Interviewer: What is the target, and where does the binder sit?

Designer: It is an antibiotic biosynthesis monooxygenase from Wenzhouxiangella sp. XN24. The binder, a nanobody, sits across helices, a strand and the C-terminal tail. All structures and binding outcomes here are computed predictions, not measurements.

Interviewer: The target reads: MFGLLGKIIALHGKREALARVLIDGVGGMPGCLSYIVAYDLQDEDALWVTEVWENKESHEASLSVPSVQDAISEGRSLIWTFGERFETTPVGGTVSARLRKAIRKDGPGETAVPMFTPR

The starting nanobody reads: QVQLVESGGGLVQTGDSLRLSCAASGRTFDILAMGWFRQAPGKERELVAAINVIAGVTYYADFAKGRFTISRDNAKNMLYLRMSSLKPEDTAVYYCAALTMRVSSRGLEIYDYWGQGTQVTVSS

Here is the predicted structure of the unmutated complex.
């Protein structure tokens, strides 16, 4: 298994739109075992993406799919910068079907200062 | 593979205006955002202003609001910072920066590029 954890900073007021693009565009790909988008509690423009894939190759293959490329292209107009990014080796865990119900909602938007990638 | 070259710095007096320029070359299609940063002696580098080049949305640090204007000429790959009502506190080296995002067969590639900086000195 191959895991990713990353922080993305949206343009002000665009975090919800970015979250929808990511969930709809990537979360349903073959070999994706988990794709969770979460709002950062301190930075109202930031979100976190936690991903688990069957293997690194299935993740890389998904990036070549035209619908995923279209979603990434749409996301470019919503992204300010990127934060921390980590690759992991998932060793186990569970995912509840109840998480899928939580995806449908609108978040409020508050402004945070954008910044370029650290380091 | 983006190269950034700043110009337009110099010595000016309090109250003067100055325009900084940044020429971007190389794989400029991959640029997602550009910005100006500054670093005064003994201080950390800080963001001055930035722009998302796709959406055209701009951001300004509090000290820059109302005095500085960031703009971009997409056709020429030029980034500008027009600074007005300059103060001695604005004395710093000003850096152009670009954030790139590209999808390749190796995955999502994200890089920062920086110019060498241009000195701005504001005398009282």
């Amino acid at each position: 298994m191959f895991g990713l954890l990353g922080k993305i900073i949206a343009l002000h007021g665009k975090r919800e739109a970015l979250a929808r693009v990511l969930i709809d565009g990537v979360g349903g790909m073959p070999g994706c075992l988990s794709y969770i988008v979460a709002y950062d509690l301190q930075d109202e423009d930031a979100l976190w993406v936690t991903e688990v894939w069957e293997n690194k190759e299935s993740h890389e293959a998904s990036l070549s799919v035209p619908s995923v490329q279209d979603a990434i292209s749409e996301g470019r107009s919503l992204i300010w910068t990127f934060g921390e990014r980590f690759e992991t080796t998932p060793v186990g865990g569970t995912v509840s079907a109840r998480l899928r119900k939580a995806i449908r909602k609108d978040g409020p938007g508050e402004t945070a200062v954008p910044m370029f990638t650290p380091r | 593979q983006v190269q950034l070259v700043e110009s337009g710095g110099g010595l000016v007096q309090t109250g003067d205006s100055l325009r900084l320029s940044c020429a971007a070359s190389g794989r400029t299609f991959d640029i997602l955002a550009m910005g100006w940063f500054r670093q005064a002696p003994g201080k950390e580098r800080e963001l001055v202003a930035a722009i998302n080049v796709i959406a055209g949305v701009t951001y300004y640090a509090d000290f820059a609001k109302g005095r500085f204007t960031i703009s971009r000429d997409n056709a020429k790959n030029m980034l500008y910072l027009r600074m007005s009502s300059l103060k001695p506190e604005d004395t710093a080296v000003y850096y152009c920066a670009a954030l790139t995002m590209r999808v390749s067969s190796r995955g999502l590639e994200i890089y920062d590029y920086w110019g060498q900086g241009t000195q701005v000195t504001v005398s009282s």

Numbering runs sequentially along each chain, with no antibody scheme. Is L32Q, in CDR1, bad news for binding?

Designer: Yes, predicted binding suffers. The binder's Leu32 rests against the target's Arg76 and Ile79, and with glutamine no reliable pose emerges. A polar amide probably suits that greasy contact poorly, so leucine stays.

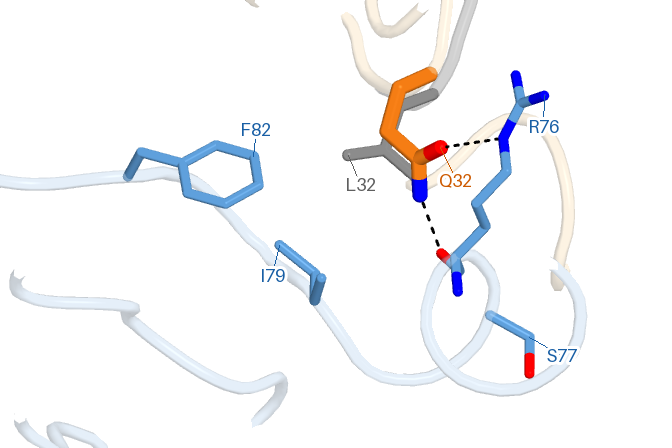
L32Q near target Arg76 and Ile79, with the old side chain gray, the new one orange and target residues blue. These views use one predicted model apiece and draw its polar contacts as dashes; some don't hold up in repeat predictions, and the text doesn't count them.

Interviewer: Describe the effect of M101F, in CDR3.

Designer: Neutral, as modelled. Phenylalanine keeps methionine's packing against target Arg76 and Phe82 and its backbone hydrogen bond to Arg76. It also reaches target Ile72, while binder Leu108 meets target Leu63. The extra contacts bring no clear gain, so methionine stays.

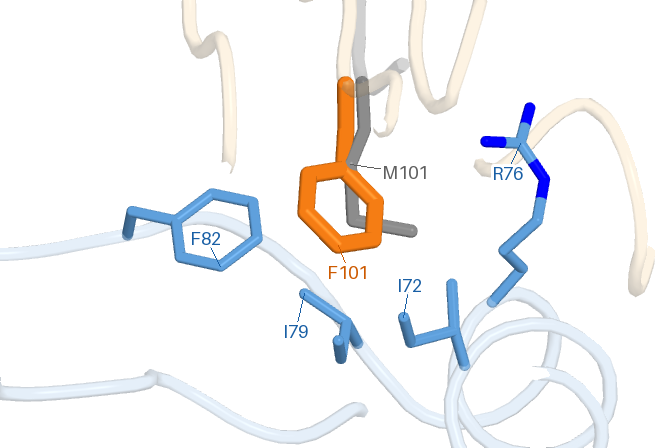
M101F beside target Ile72, Arg76 and Phe82.

Interviewer: How is binding affected by I51Y with M101E?

Designer: Very negatively, in the prediction, with no dependable pose. Binder Ile51, in CDR2, only grazes target Trp80, whereas Met101 lies against target Arg76 and Phe82. Burying a charge beside that ring could be costly, but neither swap is tested alone.

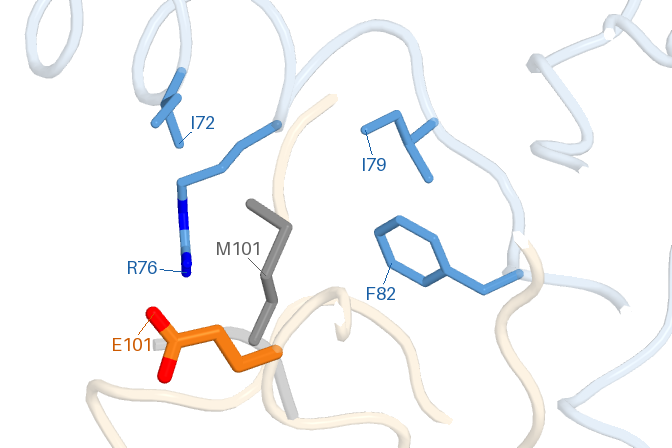
M101E overlaid on the earlier pose, near target Arg76 and Phe82.

Interviewer: Is L32Y with A98G expected to increase affinity?

Designer: No, a decrease is expected, and the variant's placement is uncertain. Tyrosine may be too bulky for leucine's spot against target Arg76 and Ile79. Binder Ala98 has no steady target contact, though glycine might loosen CDR3. Either could be responsible.

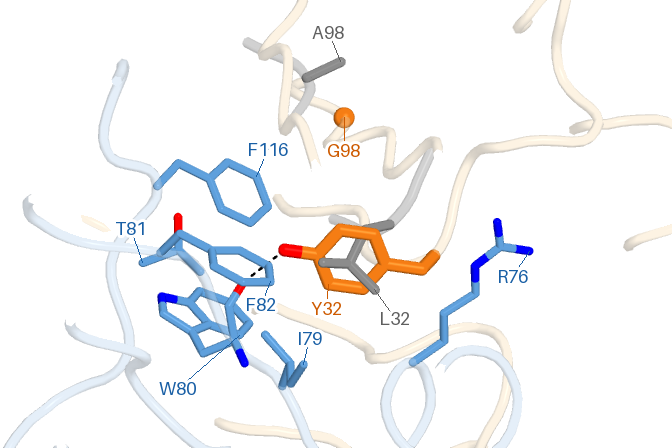
L32Y and A98G with target Arg76, Ile79, Trp80 and Phe116.

Interviewer: Is S105T bad news?

Designer: Yes, computed binding suffers badly. Binder Ser105, in CDR3, just brushes target Glu60, yet adding a methyl group leaves no convincing pose. The contacts don't explain so large a loss.

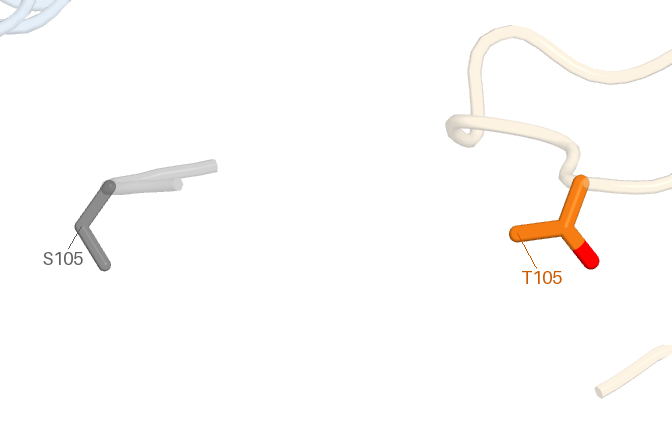
S105T overlaid on the earlier pose, with no target residue close enough to draw.

Interviewer: A verdict on N52Q, in CDR2?

Designer: Improvement, as predicted. Binder Asn52 touches target Leu11 and hydrogen-bonds to the backbone of target Arg76 and Ile79. Glutamine keeps all that and adds packing against target Trp80. Its extra methylene seems to supply reach while preserving the amide. This variant becomes the working design.

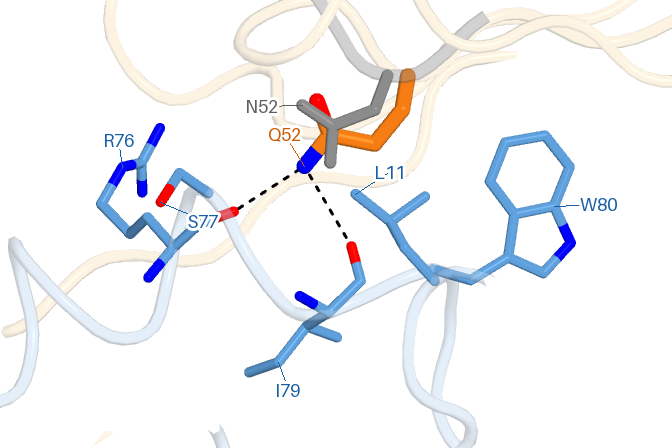
N52Q among target Leu11, Arg76, Ile79 and Trp80.

Interviewer: How does Y111L affect binding?

Designer: It doesn't much, by the prediction. Neither tyrosine nor leucine at this CDR3 position holds a steady contact with the target, which fits the result. The working design keeps tyrosine.

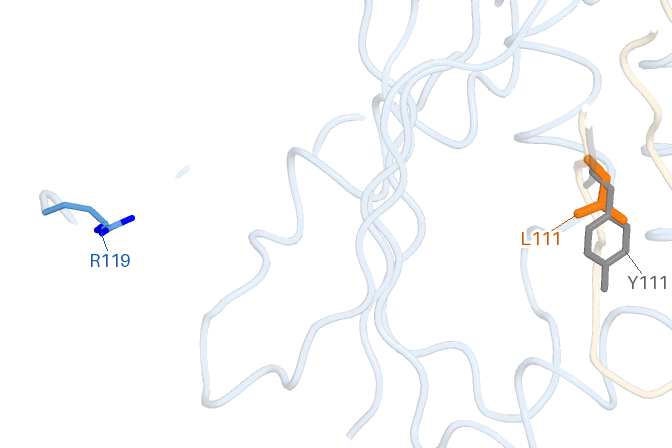
Y111L near target Arg119.

Interviewer: Should we expect higher affinity from I110L?

Designer: No, a large decrease is expected. Binder Ile110, in CDR3, leans on target Phe82, and the leucine variant cannot be placed with confidence. The two side chains match in size and are both hydrophobic, so the position of the branch may matter.

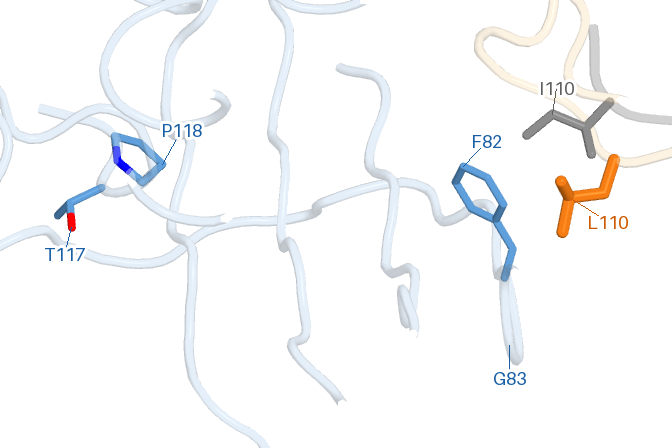
I110L with target Phe82, Thr117 and Pro118.

Interviewer: Frankly, does Y111F hurt?

Designer: Yes, modelled binding falls sharply, and no reliable pose remains. Binder Tyr111 has no lasting target contact to lose. The missing hydroxyl is no explanation by itself, since leucine lacks it too and is tolerated.

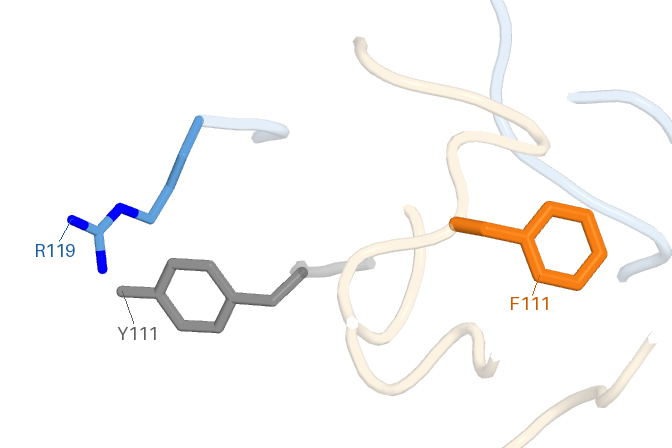
Y111F overlaid on the earlier pose, near target Arg119.

Interviewer: Sum up I31L with L32T.

Designer: A steep predicted decline, without a trustworthy pose. In CDR1, Ile31 only skims target Arg76, while Leu32 nestles against target Arg76 and Ile79. Shorter, more polar threonine may cover that patch poorly, but the two swaps' effects can't be separated.

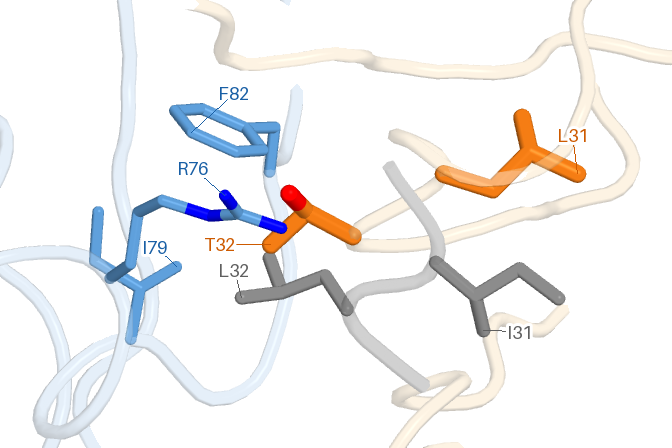
I31L and L32T beside target Arg76, Ile79 and Phe82.

Interviewer: How is binding affected by F29S with M101F?

Designer: Positively, in the prediction, and both join the working design. Binder Phe29, in CDR1, by now makes only glancing contact with target Arg76, whereas Ser29 hydrogen-bonds to it through the binder's backbone. Binder Phe101 retains methionine's contacts and adds target Ile72, plausibly filling that hydrophobic patch better. M101F alone is neutral, but that comparison predates N52Q, so the gain could come from serine or from the combination.

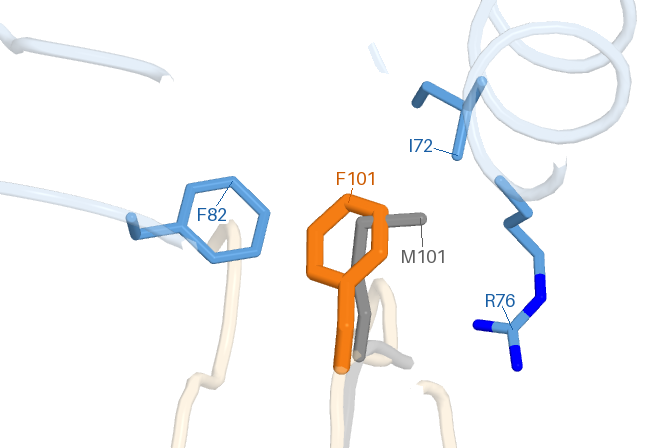
M101F with target Ile72, Arg76 and Phe82.

Interviewer: Is I54L with F101I expected to raise affinity?

Designer: No, a large drop is expected, and the pose becomes uncertain. Binder Ile54, in CDR2, sits against target Arg76 and Ser77, and binder Phe101 spans target Ile72, Arg76 and Phe82. Both swaps stay hydrophobic, which suggests a problem of shape at one position or both.

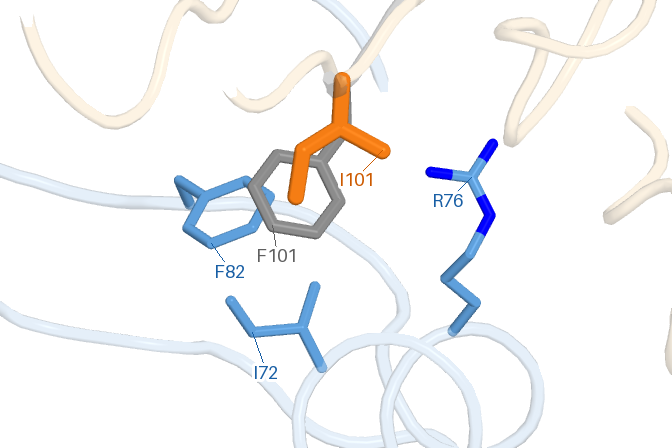
F101I beside target Ile72, Arg76 and Phe82.

Interviewer: Is Q52R bad news for binding?

Designer: Yes, predicted binding suffers greatly, with no settled pose. Binder Gln52 fits against target Leu11 and Trp80 while bonding to the target's backbone. Arginine is probably too long for that arrangement, and it would bring a positive charge near target Arg76.

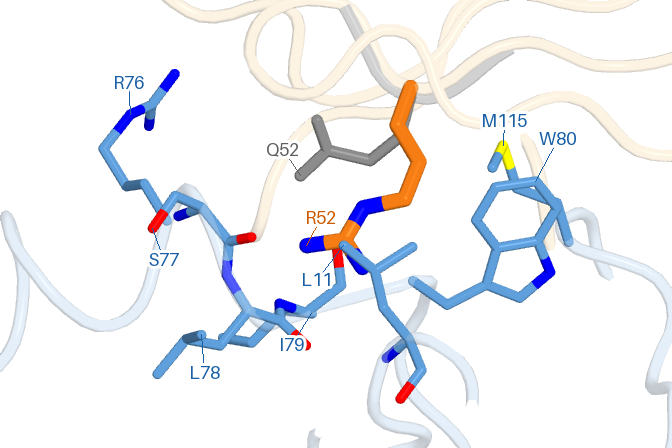
Q52R overlaid on the earlier pose, among target Leu11, Arg76, Ile79 and Trp80.

Interviewer: S29L?

Designer: Decline, as computed. Leucine keeps the backbone hydrogen bond to target Arg76, so the contacts don't account for it. Perhaps a small or polar side chain suits this part of CDR1 better. Serine stays.

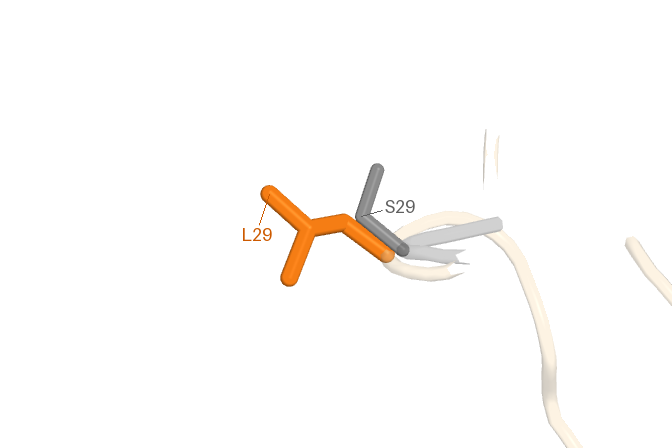
S29L, with no target residue close enough to draw.

Interviewer: What does A33P do to binding?

Designer: It improves predicted binding and enters the working design. Binder Ala33, in CDR1, at this stage only brushes target Trp80 and Phe116, while proline packs against Phe116. Its ring may suit that aromatic surface and stiffen the loop. The gain comes despite losing binder Ile31's backbone hydrogen bond to target Arg76 and binder Leu99's contact with target Thr81.

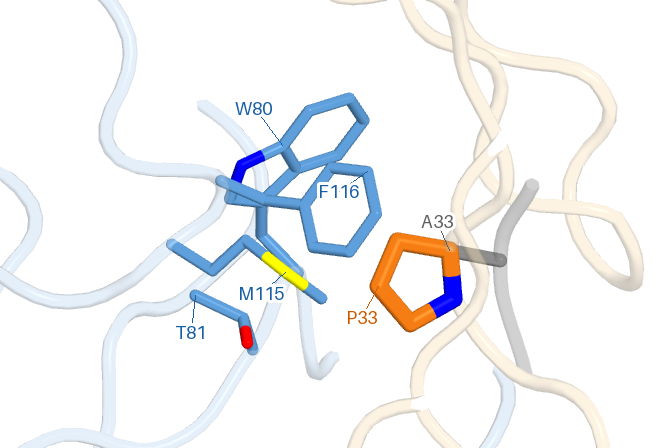
A33P with target Trp80, Thr81, Met115 and Phe116.

Interviewer: Is L32E expected to increase affinity?

Designer: No, a large decrease is expected. Leucine's packing against target Arg76 and Ile79 gives way to an uncertain pose. Glutamate could in principle pair with arginine, but this spot appears to prefer a nonpolar partner, consistent with L32Q.

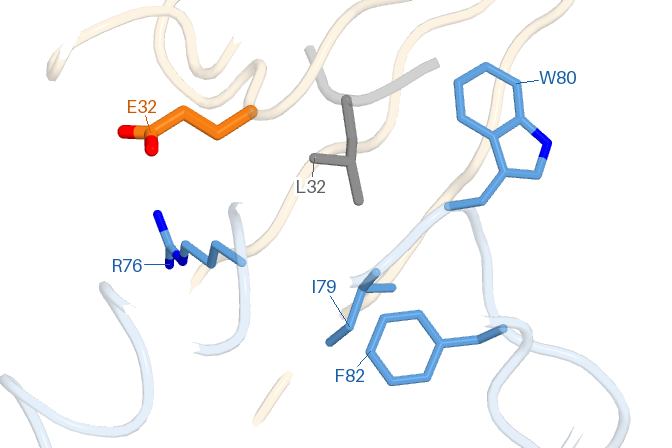
L32E near target Arg76, Ile79 and Phe82.

Interviewer: Which design comes out best overall?

Designer: The one carrying F29S, A33P, N52Q and M101F. Its predicted binding is far better than the starting nanobody's, though the modelled interface is only moderately confident.

Its sequence is: QVQLVESGGGLVQTGDSLRLSCAASGRTSDILPMGWFRQAPGKERELVAAIQVIAGVTYYADFAKGRFTISRDNAKNMLYLRMSSLKPEDTAVYYCAALTFRVSSRGLEIYDYWGQGTQVTVSS

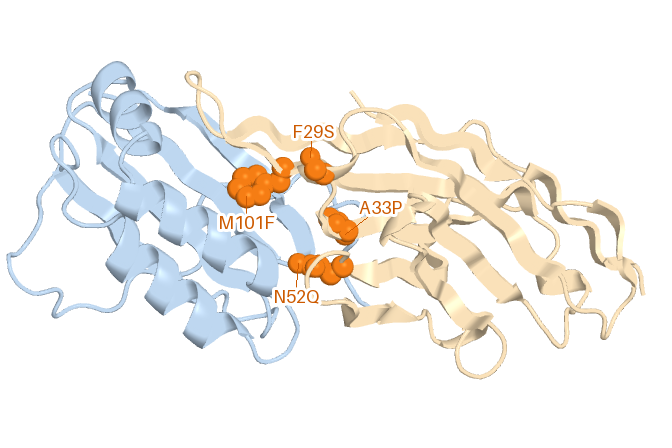
The final complex, with the target pale blue, the binder pale orange and the side chains changed from the start as orange spheres.

Interviewer: So what does this target want from a binder?

Designer: The predictions favor closely fitted hydrophobic side chains around the target's Ile72, Arg76, Ile79 and Phe82. On the binder, that means leucine at 32, isoleucine at 110 and phenylalanine at 101, where methionine also serves. At binder position 52 they favor a neutral amide that bonds to the target's backbone, preferably glutamine, which also reaches target Trp80. They also favor proline at binder position 33, against target Phe116, and serine over leucine at 29.

On the binder, they argue against polar or charged replacements at 32, arginine at 52 and, less certainly, glutamate at 101. Conservative swaps need caution too, since I110L, S105T and Y111F each sharply weaken predicted binding, the last two at positions with little or no target contact.